# Minibinder design review: an arginine-rich face of YhcF

The site on YhcF, a GntR-family DNA-binding transcriptional regulator from Actinomycetes, poses a problem of charge and solvation. It is rich in arginines, whose flexible side chains end in positive groups that are costly to remove from water. Glutamates, small polar residues and a modest amount of nonpolar surface lie among them. A binder has to cover that surface while replacing the hydrogen bonds it takes away.

Target sequence: MIVSVDNTSPVPPYEQVRSSLAQQINDRTLPVGTKLPTVRKLAADLGIAPNTIARAYRELEEAGLIETRGRAGSFVGASGDQGRQRAQQAAADYASITRKLGLSQGEALAIVSAALEGNVTPIKALGLRERPAH

Starting minibinder, 87 residues: GLEDYYEALRAAEENPQLDYPAISERIAIGRRMYRRAETDEQRALSQDVADNLSNLMFGGLEDDPELVRRIYREVARLARELIRISQ

Structure prediction before any mutation:
Amino acid sequence: MIVSVDNTSPVPPYEQVRSSLAQQINDRTLPVGTKLPTVRKLAADLGIAPNTIARAYRELEEAGLIETRGRAGSFVGASGDQGRQRAQQAAADYASITRKLGLSQGEALAIVSAALEGNVTPIKALGLRERPAH
Amino acid sequence: GLEDYYEALRAAEENPQLDYPAISERIAIGRRMYRRAETDEQRALSQDVADNLSNLMFGGLEDDPELVRRIYREVARLARELIRISQ
Repeated sequence: MIVSVDNTSPVPPYEQVRSSLAQQINDRTLPVGTKLPTVRKLAADLGIAPNTIARAYRELEEAGLIETRGRAGSFVGASGDQGRQRAQQAAADYASITRKLGLSQGEALAIVSAALEGNVTPIKALGLRERPAH
Repeated sequence: GLEDYYEALRAAEENPQLDYPAISERIAIGRRMYRRAETDEQRALSQDVADNLSNLMFGGLEDDPELVRRIYREVARLARELIRISQ
């Protein structure tokens, strides 16, 4: 099974699935072009609601980590290099912001390095992303 | 607006097809409704709309047209409820 869910965790099941798959995609445990199980199959295998898996897959697709190909299925970022393109655009935007703020290149790099190492608390870890869901 | 969204979903229920570009657009509309929601009930309904449409996107349902129709029916019901509570 490519992912498991801990029902005793305070992390919502959809986020456990999303983050596990995202990590495996990013560290190449799931290579580009890998076909994912359908929402129906993965939900059955994990014994959780299909909408939980569907939400996780939607968020992965919005992030460019997976792509749907209609009846052929859903695949790890197999074409268009959309995830890399999004990352490149985000980097270009960051460079523009830091230049406007007058940050040196060295300071701009240090800030992004700290973020990549997880020294900055993500908004979802603070619950802010889920404000409408109280 | 929401009336046009509801009518599009009703039409899809009557002739259920896995039109992935249209489903993707309808998911985006549901996410926008979620972000603009003023009450918890509006947010929950909007999330349910997006989640049910995501089942059509990623579910592998090409050989299960009855389930596709049932999902469109449920999304249409949710959209109608959104209209009701938004008036």

Every structure and outcome here comes from computation, not from an assay.

The starting design presents mainly its third helix. Binder F58 lies against target Y57, R58, E61 and T68, while binder D51 and S54 make polar contacts with target R58. The loop after that helix reaches target R40 and R71. Each variant is built on, and compared with, the working design, meaning the best one so far.

## 1. Q47Y

Q47Y comes out behind the starting design in the prediction. Binder Q47, in helix 3, rests against target R55, and with tyrosine there the binder has no reliable placement. An aromatic ring can stack on arginine, but this one may be too bulky or rigid for the space the glutamine occupies.

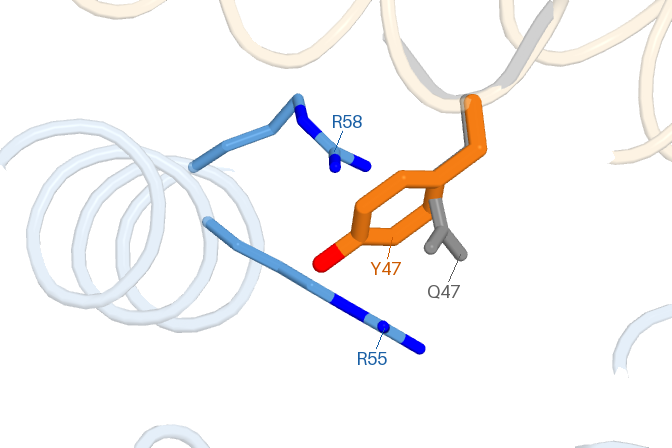
Q47Y is laid onto the earlier pose near target R55 and R58, with the old side chain gray, the new one orange and target residues blue. Throughout, dashed lines are the polar contacts of just the one model drawn; only those that persist from model to model count as bonds in the text.

## 2. M57N/F58M

The predicted effect of M57N/F58M is negative. In helix 3, binder M57 touches target T68, and binder F58 meets target Y57, R58, E61 and T68 while its backbone hydrogen-bonds to that of target V39. The variant's pose is uncertain. Losing both a nonpolar chain and a broad ring plausibly thins the packing, though the two swaps cannot be judged separately here.

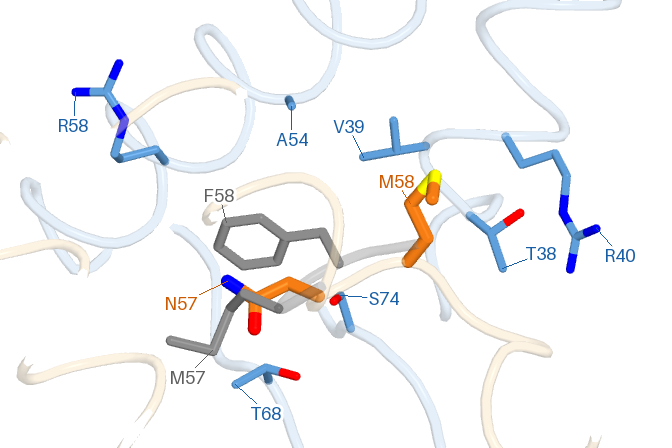
M57N/F58M is overlaid on the earlier pose, with target V39, A54, R58 and T68 among the residues drawn.

## 3. L56I

L56I underperforms in silico. Binder L56, in helix 3, has no consistent contact with the target, and the variant yields no dependable complex, so contacts do not explain the result. One possibility is that isoleucine, which branches close to the backbone, suits the helix less well.

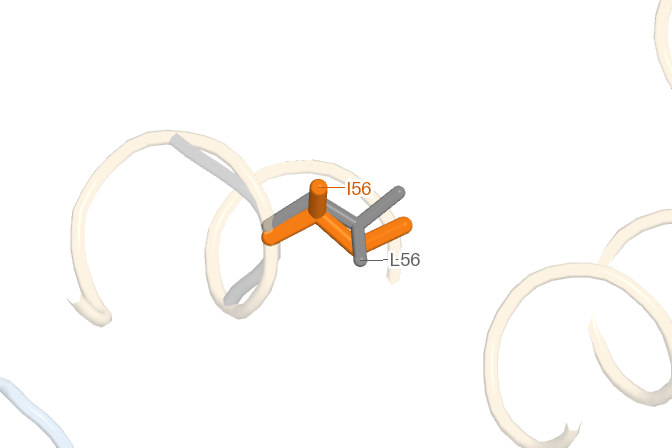
L56I is laid onto the earlier pose, with no target residue close enough to draw.

## 4. R31Y/S54L

R31Y/S54L scores below the working design. Binder R31, in helix 2, sits near the like charge of target R58. Binder S54, in helix 3, fits against target A54 and R58 and hydrogen-bonds to the latter. The variant cannot be placed with confidence. Replacing a small hydroxyl side chain with leucine may cost more than any relief of repulsion returns, but neither swap is tested alone.

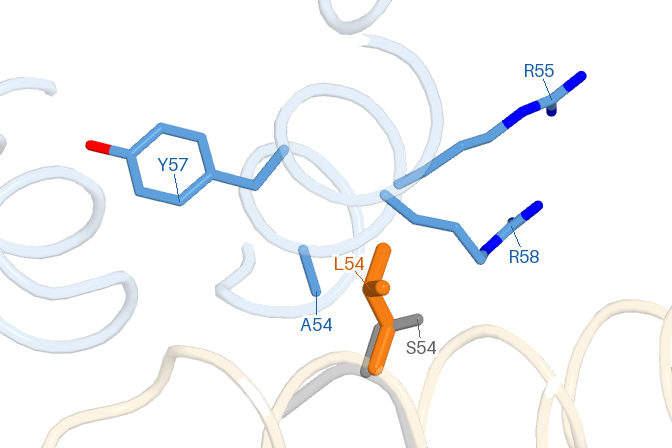
The S54L swap is superimposed on the earlier pose beside target A54, R55, Y57 and R58.

## 5. R43A

Predicted affinity decreases with R43A. Binder R43, in helix 3, has no steady partner on the target, yet the alanine variant lacks a well-defined binding mode. The contacts offer no explanation, although an effect on the binder's own fold is conceivable.

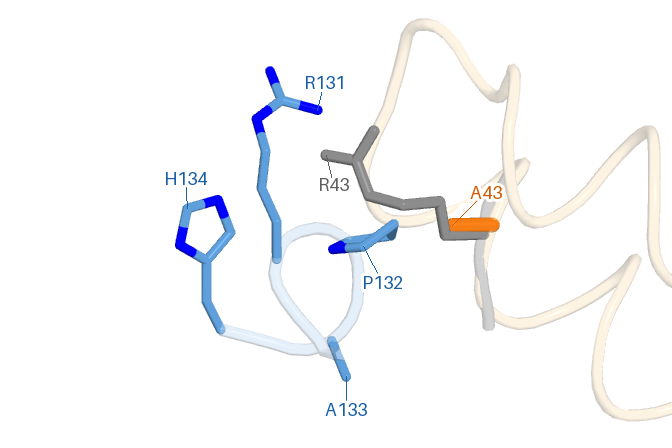
R43A is laid onto the earlier pose near target R131, P132, A133 and H134.

## 6. G60D

G60D falls behind in the prediction. Binder G60, in the loop after helix 3, only grazes target T38, and the variant's placement is unreliable. An extra acid looks attractive beside a basic surface, but glycine allows backbone angles and close approaches that aspartate may not reproduce.

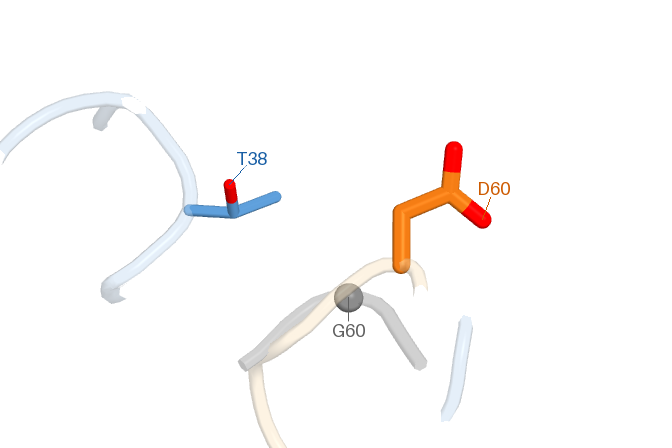
G60D is shown beside target T38.

## 7. M57K/F58L

M57K/F58L has a negative predicted effect. Binder M57 and F58 normally share target T68, with the ring also reaching target Y57, R58 and E61. No trustworthy pose remains after the swaps. Leucine offers less surface than phenylalanine, and lysine brings positive charge to an already basic site, so either could contribute.

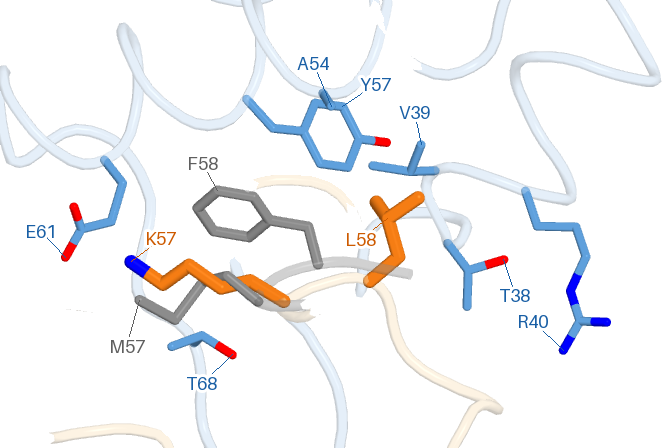
M57K/F58L is overlaid on the earlier pose among target residues including V39, Y57, E61 and T68.

## 8. F58R

On its own, F58R scores below the working design. The arginine variant has no settled position on the target. The backbone bond from binder F58 to target V39 does not in principle require phenylalanine, so the likelier costs are the loss of ring packing around target Y57 and the arrival of a positive charge among the target's arginines.

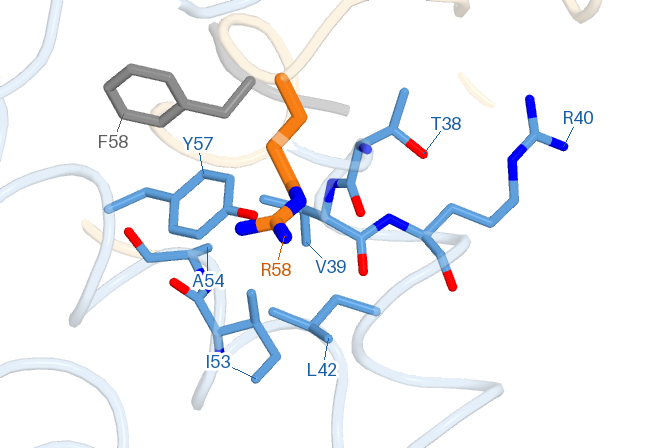
F58R is laid onto the earlier pose near target residues including V39, R40, A54 and Y57.

## 9. E62R

In silico, E62R underperforms, and the starting sequence remains the working design. Binder E62 lies in the loop, alongside target R71. Reversing its charge leaves the complex poorly defined, which is consistent with repulsion between neighboring arginines.

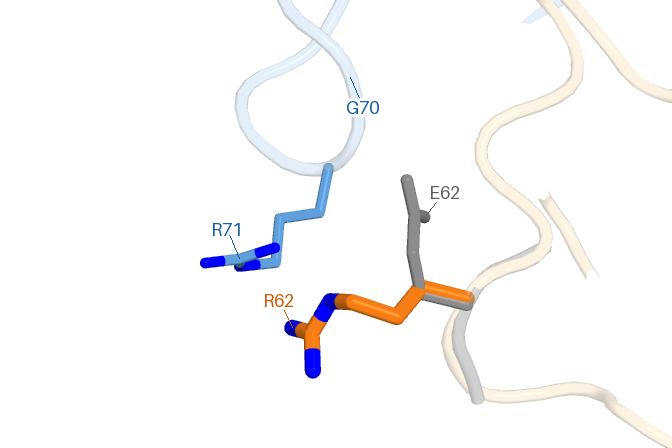
Binder E62R is superimposed on the earlier pose beside target G70 and R71.

## 10. N55E

N55E comes out far ahead in the prediction and becomes the working design. Binder N55, in helix 3, hydrogen-bonds to target N51, whereas the glutamate lies against target P50.

Contacts also change elsewhere. Binder D51 gains a salt bridge to target R55, the backbones of binder G59 and G60 gain hydrogen bonds to target R40, and binder R31 is no longer close to the like charge of target R58. The benefit may therefore come from a better seating of the whole binder, since the new acid forms no salt bridge itself.

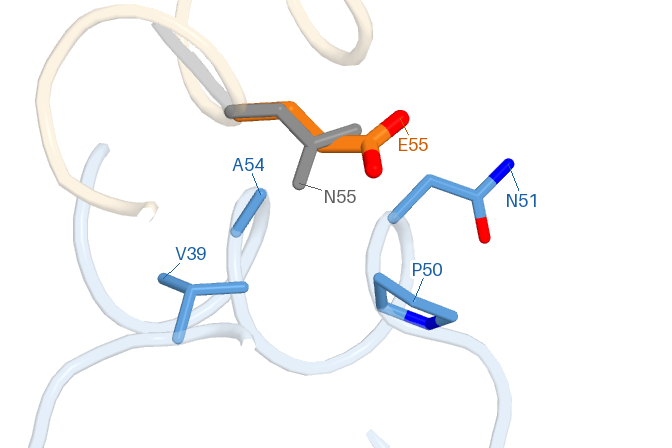
N55E is shown with target V39, P50, N51 and A54.

## 11. E55D

Predicted affinity decreases sharply with E55D. Binder E55 touches target P50, while the aspartate variant gives no reliable pose. Both side chains are acidic, so negative charge alone is evidently insufficient. In this background, aspartate may hold its charge awkwardly close to the backbone or support the helix less well.

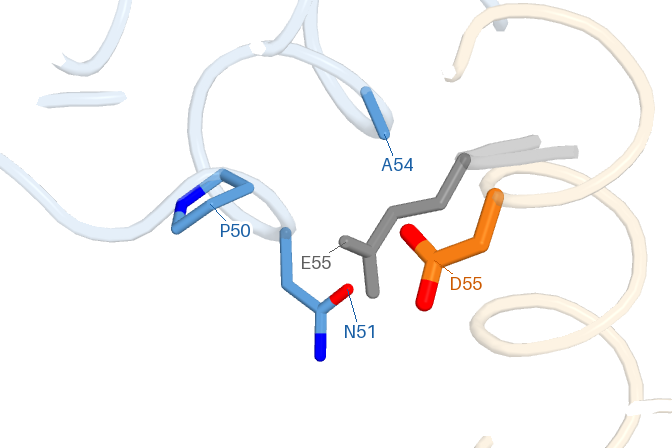
E55D is shown next to target P50, N51 and A54.

## 12. D64F

D64F scores far below the working design. Binder D64, in the loop, forms a salt bridge with target R40, and the phenylalanine variant cannot be positioned reliably. The likely reading is that a ring is a poor substitute for a carboxylate at this arginine, and that it adds nonpolar bulk to a polar loop.

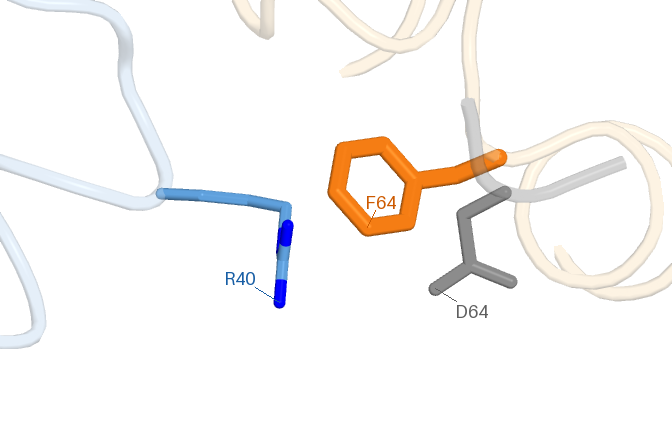
D64F is shown beside target R40.

## 13. F58M

The predicted effect of F58M alone is strongly negative. In the working design, binder F58 contacts target V39, Y57, R58, E61 and T68, and with methionine the binding mode becomes uncertain. Methionine is nonpolar too, so the result suggests that this patch favors the breadth and rigidity of a ring over hydrophobicity alone.

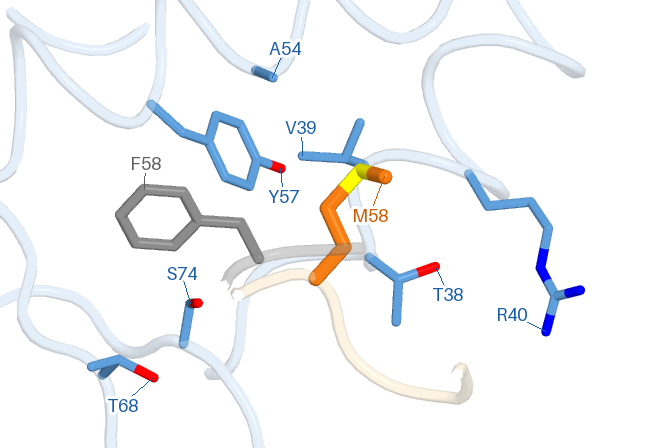
F58M is laid onto the earlier pose among target residues including V39, A54, Y57 and T68.

## 14. A50L/L67E

A50L/L67E outperforms the working design in silico, and both swaps are carried forward. Binder A50, in helix 3, touches target R58 and hydrogen-bonds to it through the backbone. Leucine keeps both interactions. Binder position 67, in helix 4, has no persistent target contact before or after.

Leucine may cover more of the arginine's aliphatic stem, and glutamate may improve overall charge complementarity. The unchanged contacts do not settle which swap matters.

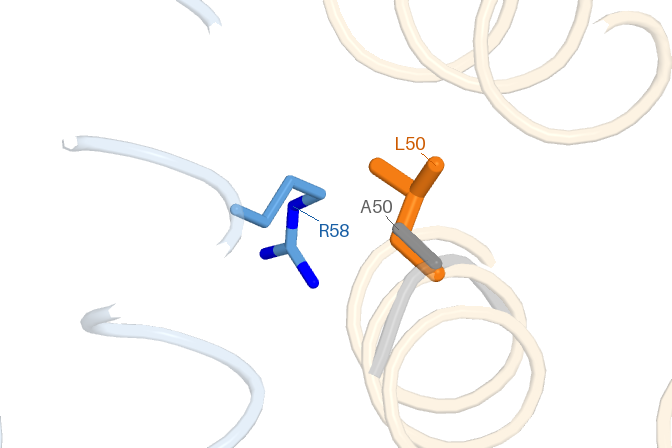
The A50L swap is shown against target R58.

## 15. E55N

E55N, a return to the original residue, scores above the working design and is kept. Binder E55 lies against target P50 and N51, while the asparagine only brushes target V39, P50, N51 and A54. Binder N52 gains a hydrogen bond to target N51, and binder E62 gains a salt bridge to target R71. Binder F58 loses its packing against target V39.

Glutamate is strongly favored over asparagine in variant 10, but the order reverses once A50L/L67E is present. The preference at binder position 55 thus appears to depend on how the rest of the sequence seats the helix.

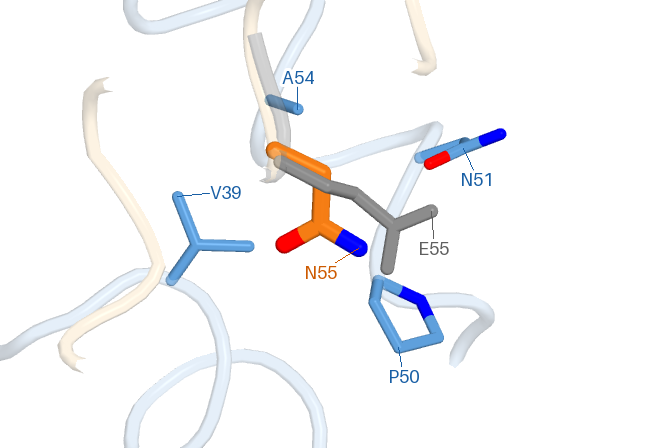
E55N is shown with target V39, P50, N51 and A54.

## 16. L61A

With L61A, predicted affinity decreases. Binder L61, in the loop, rests against target R40, which alanine scarcely reaches. The backbone hydrogen bond from binder G60 to that arginine also disappears. The leucine probably helps hold the arginine where the loop can bond to it.

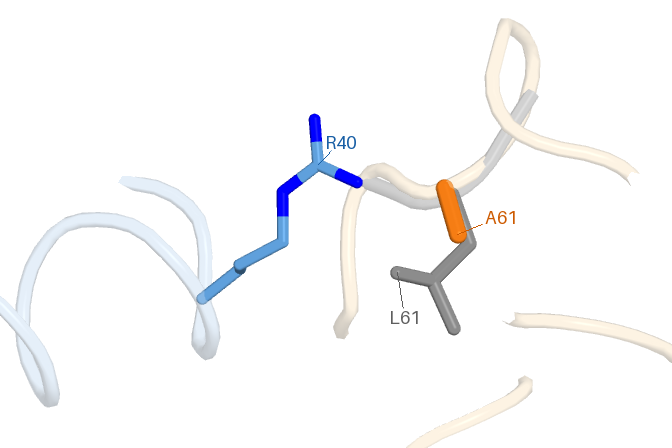
L61A is shown beside target R40.

## 17. Q47V/L50M

Q47V/L50M comes out far behind in the prediction. In the working design, binder Q47 lies along target R55 and hydrogen-bonds to target R58, which binder L50 also touches. The double swap leaves no dependable pose. Valine cannot make glutamine's side-chain hydrogen bond and is less suited to a helix, but this variant alone cannot assign the loss.

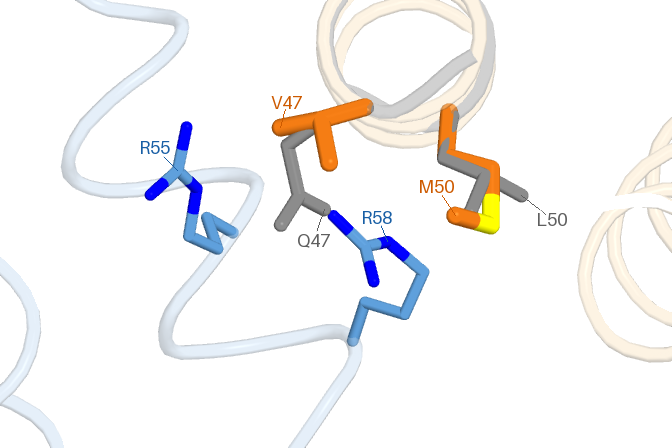
Q47V/L50M is overlaid on the earlier pose near target R55 and R58.

## 18. L50M

L50M alone scores about level with the working design and is not adopted. Methionine lies against target R58, as leucine does. Binder D64 gains packing against target R40, while binder G59 and G60 lose their backbone hydrogen bonds to it. This tolerance points to Q47V as the likely source of the previous loss, either by itself or in combination with methionine.

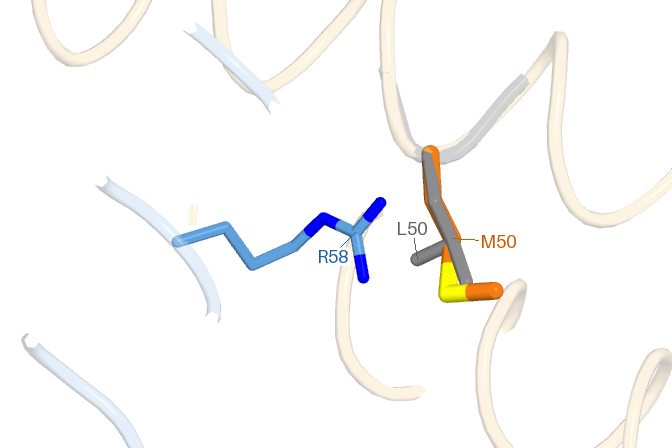
L50M is shown against target R58.

## 19. Y20H/D63P

Y20H/D63P underperforms in silico. Binder Y20, in helix 2, covers target G70 and R71, whereas histidine reaches only the glycine. In the loop, proline removes the salt bridge from binder D63 to target R40 and makes no lasting contact of its own. Binder G60 also loses its hydrogen bond to that arginine. Reduced packing, lost charge pairing or a stiffer loop could each contribute.

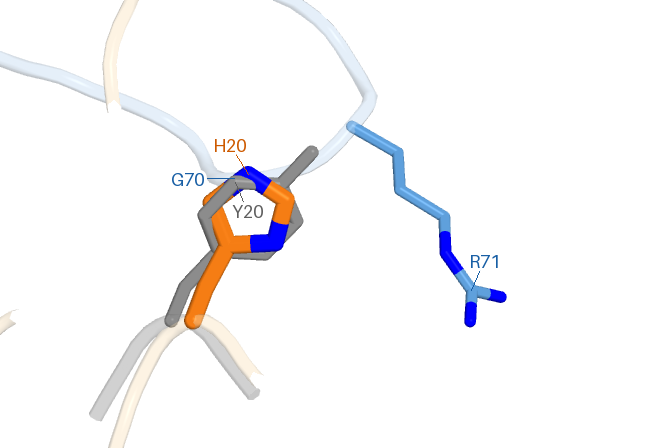
The Y20H swap is shown with target G70 and R71.

## The final design and what the target wants

The best design overall is variant 15: GLEDYYEALRAAEENPQLDYPAISERIAIGRRMYRRAETDEQRALSQDVLDNLSNLMFGGLEDDPEEVRRIYREVARLARELIRISQ

It scores far above the starting design in the prediction. Because binder position 55 returns to asparagine, the only net change is A50L/L67E. Its modelled interface is confident, and binder R31, initially near target R58, now forms a salt bridge with target E62.

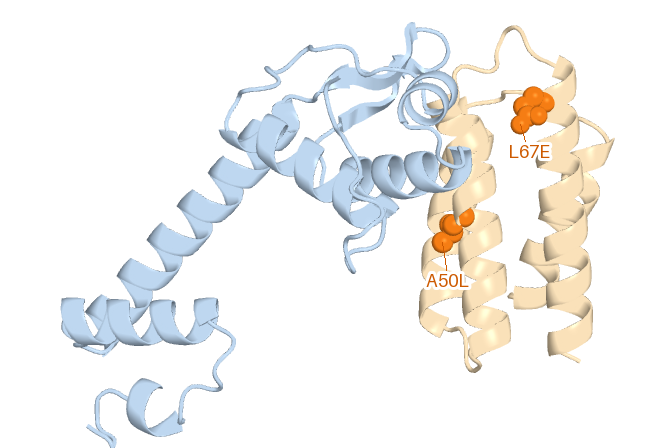
The final complex is shown with the target pale blue, the binder pale orange and the side chains changed by A50L/L67E as orange spheres.

The predictions favor an aromatic anchor at binder position 58, against target Y57, R58 and E61, with nonpolar binder M57 beside it on target T68. Around target R55 and R58, they favor both polar partners and nonpolar cover. In the modelled binder, these are a hydrogen-bonding glutamine at 47, leucine or methionine at 50, an acid at 51 and a small hydroxyl side chain at 54. The case for binder D51 rests on contacts alone, and those for binder S54 and M57 on contacts and paired swaps.

In the binder's loop, the predictions favor glycine at 60, leucine at 61 and acids at 62 to 64, which together engage target R40 and R71. Binder Y20 adds cover over target G70 and R71. Binder position 55 can favor glutamate or asparagine depending on the background, so it merits rechecking after other changes.

The predictions disfavor replacing the ring of binder F58 with a non-aromatic side chain, removing or reversing the loop's acids, trimming binder L61, and placing aspartate at binder position 55 or 60. They also argue for care with binder R43 and L56, where swaps score lower even though neither residue steadily touches the target.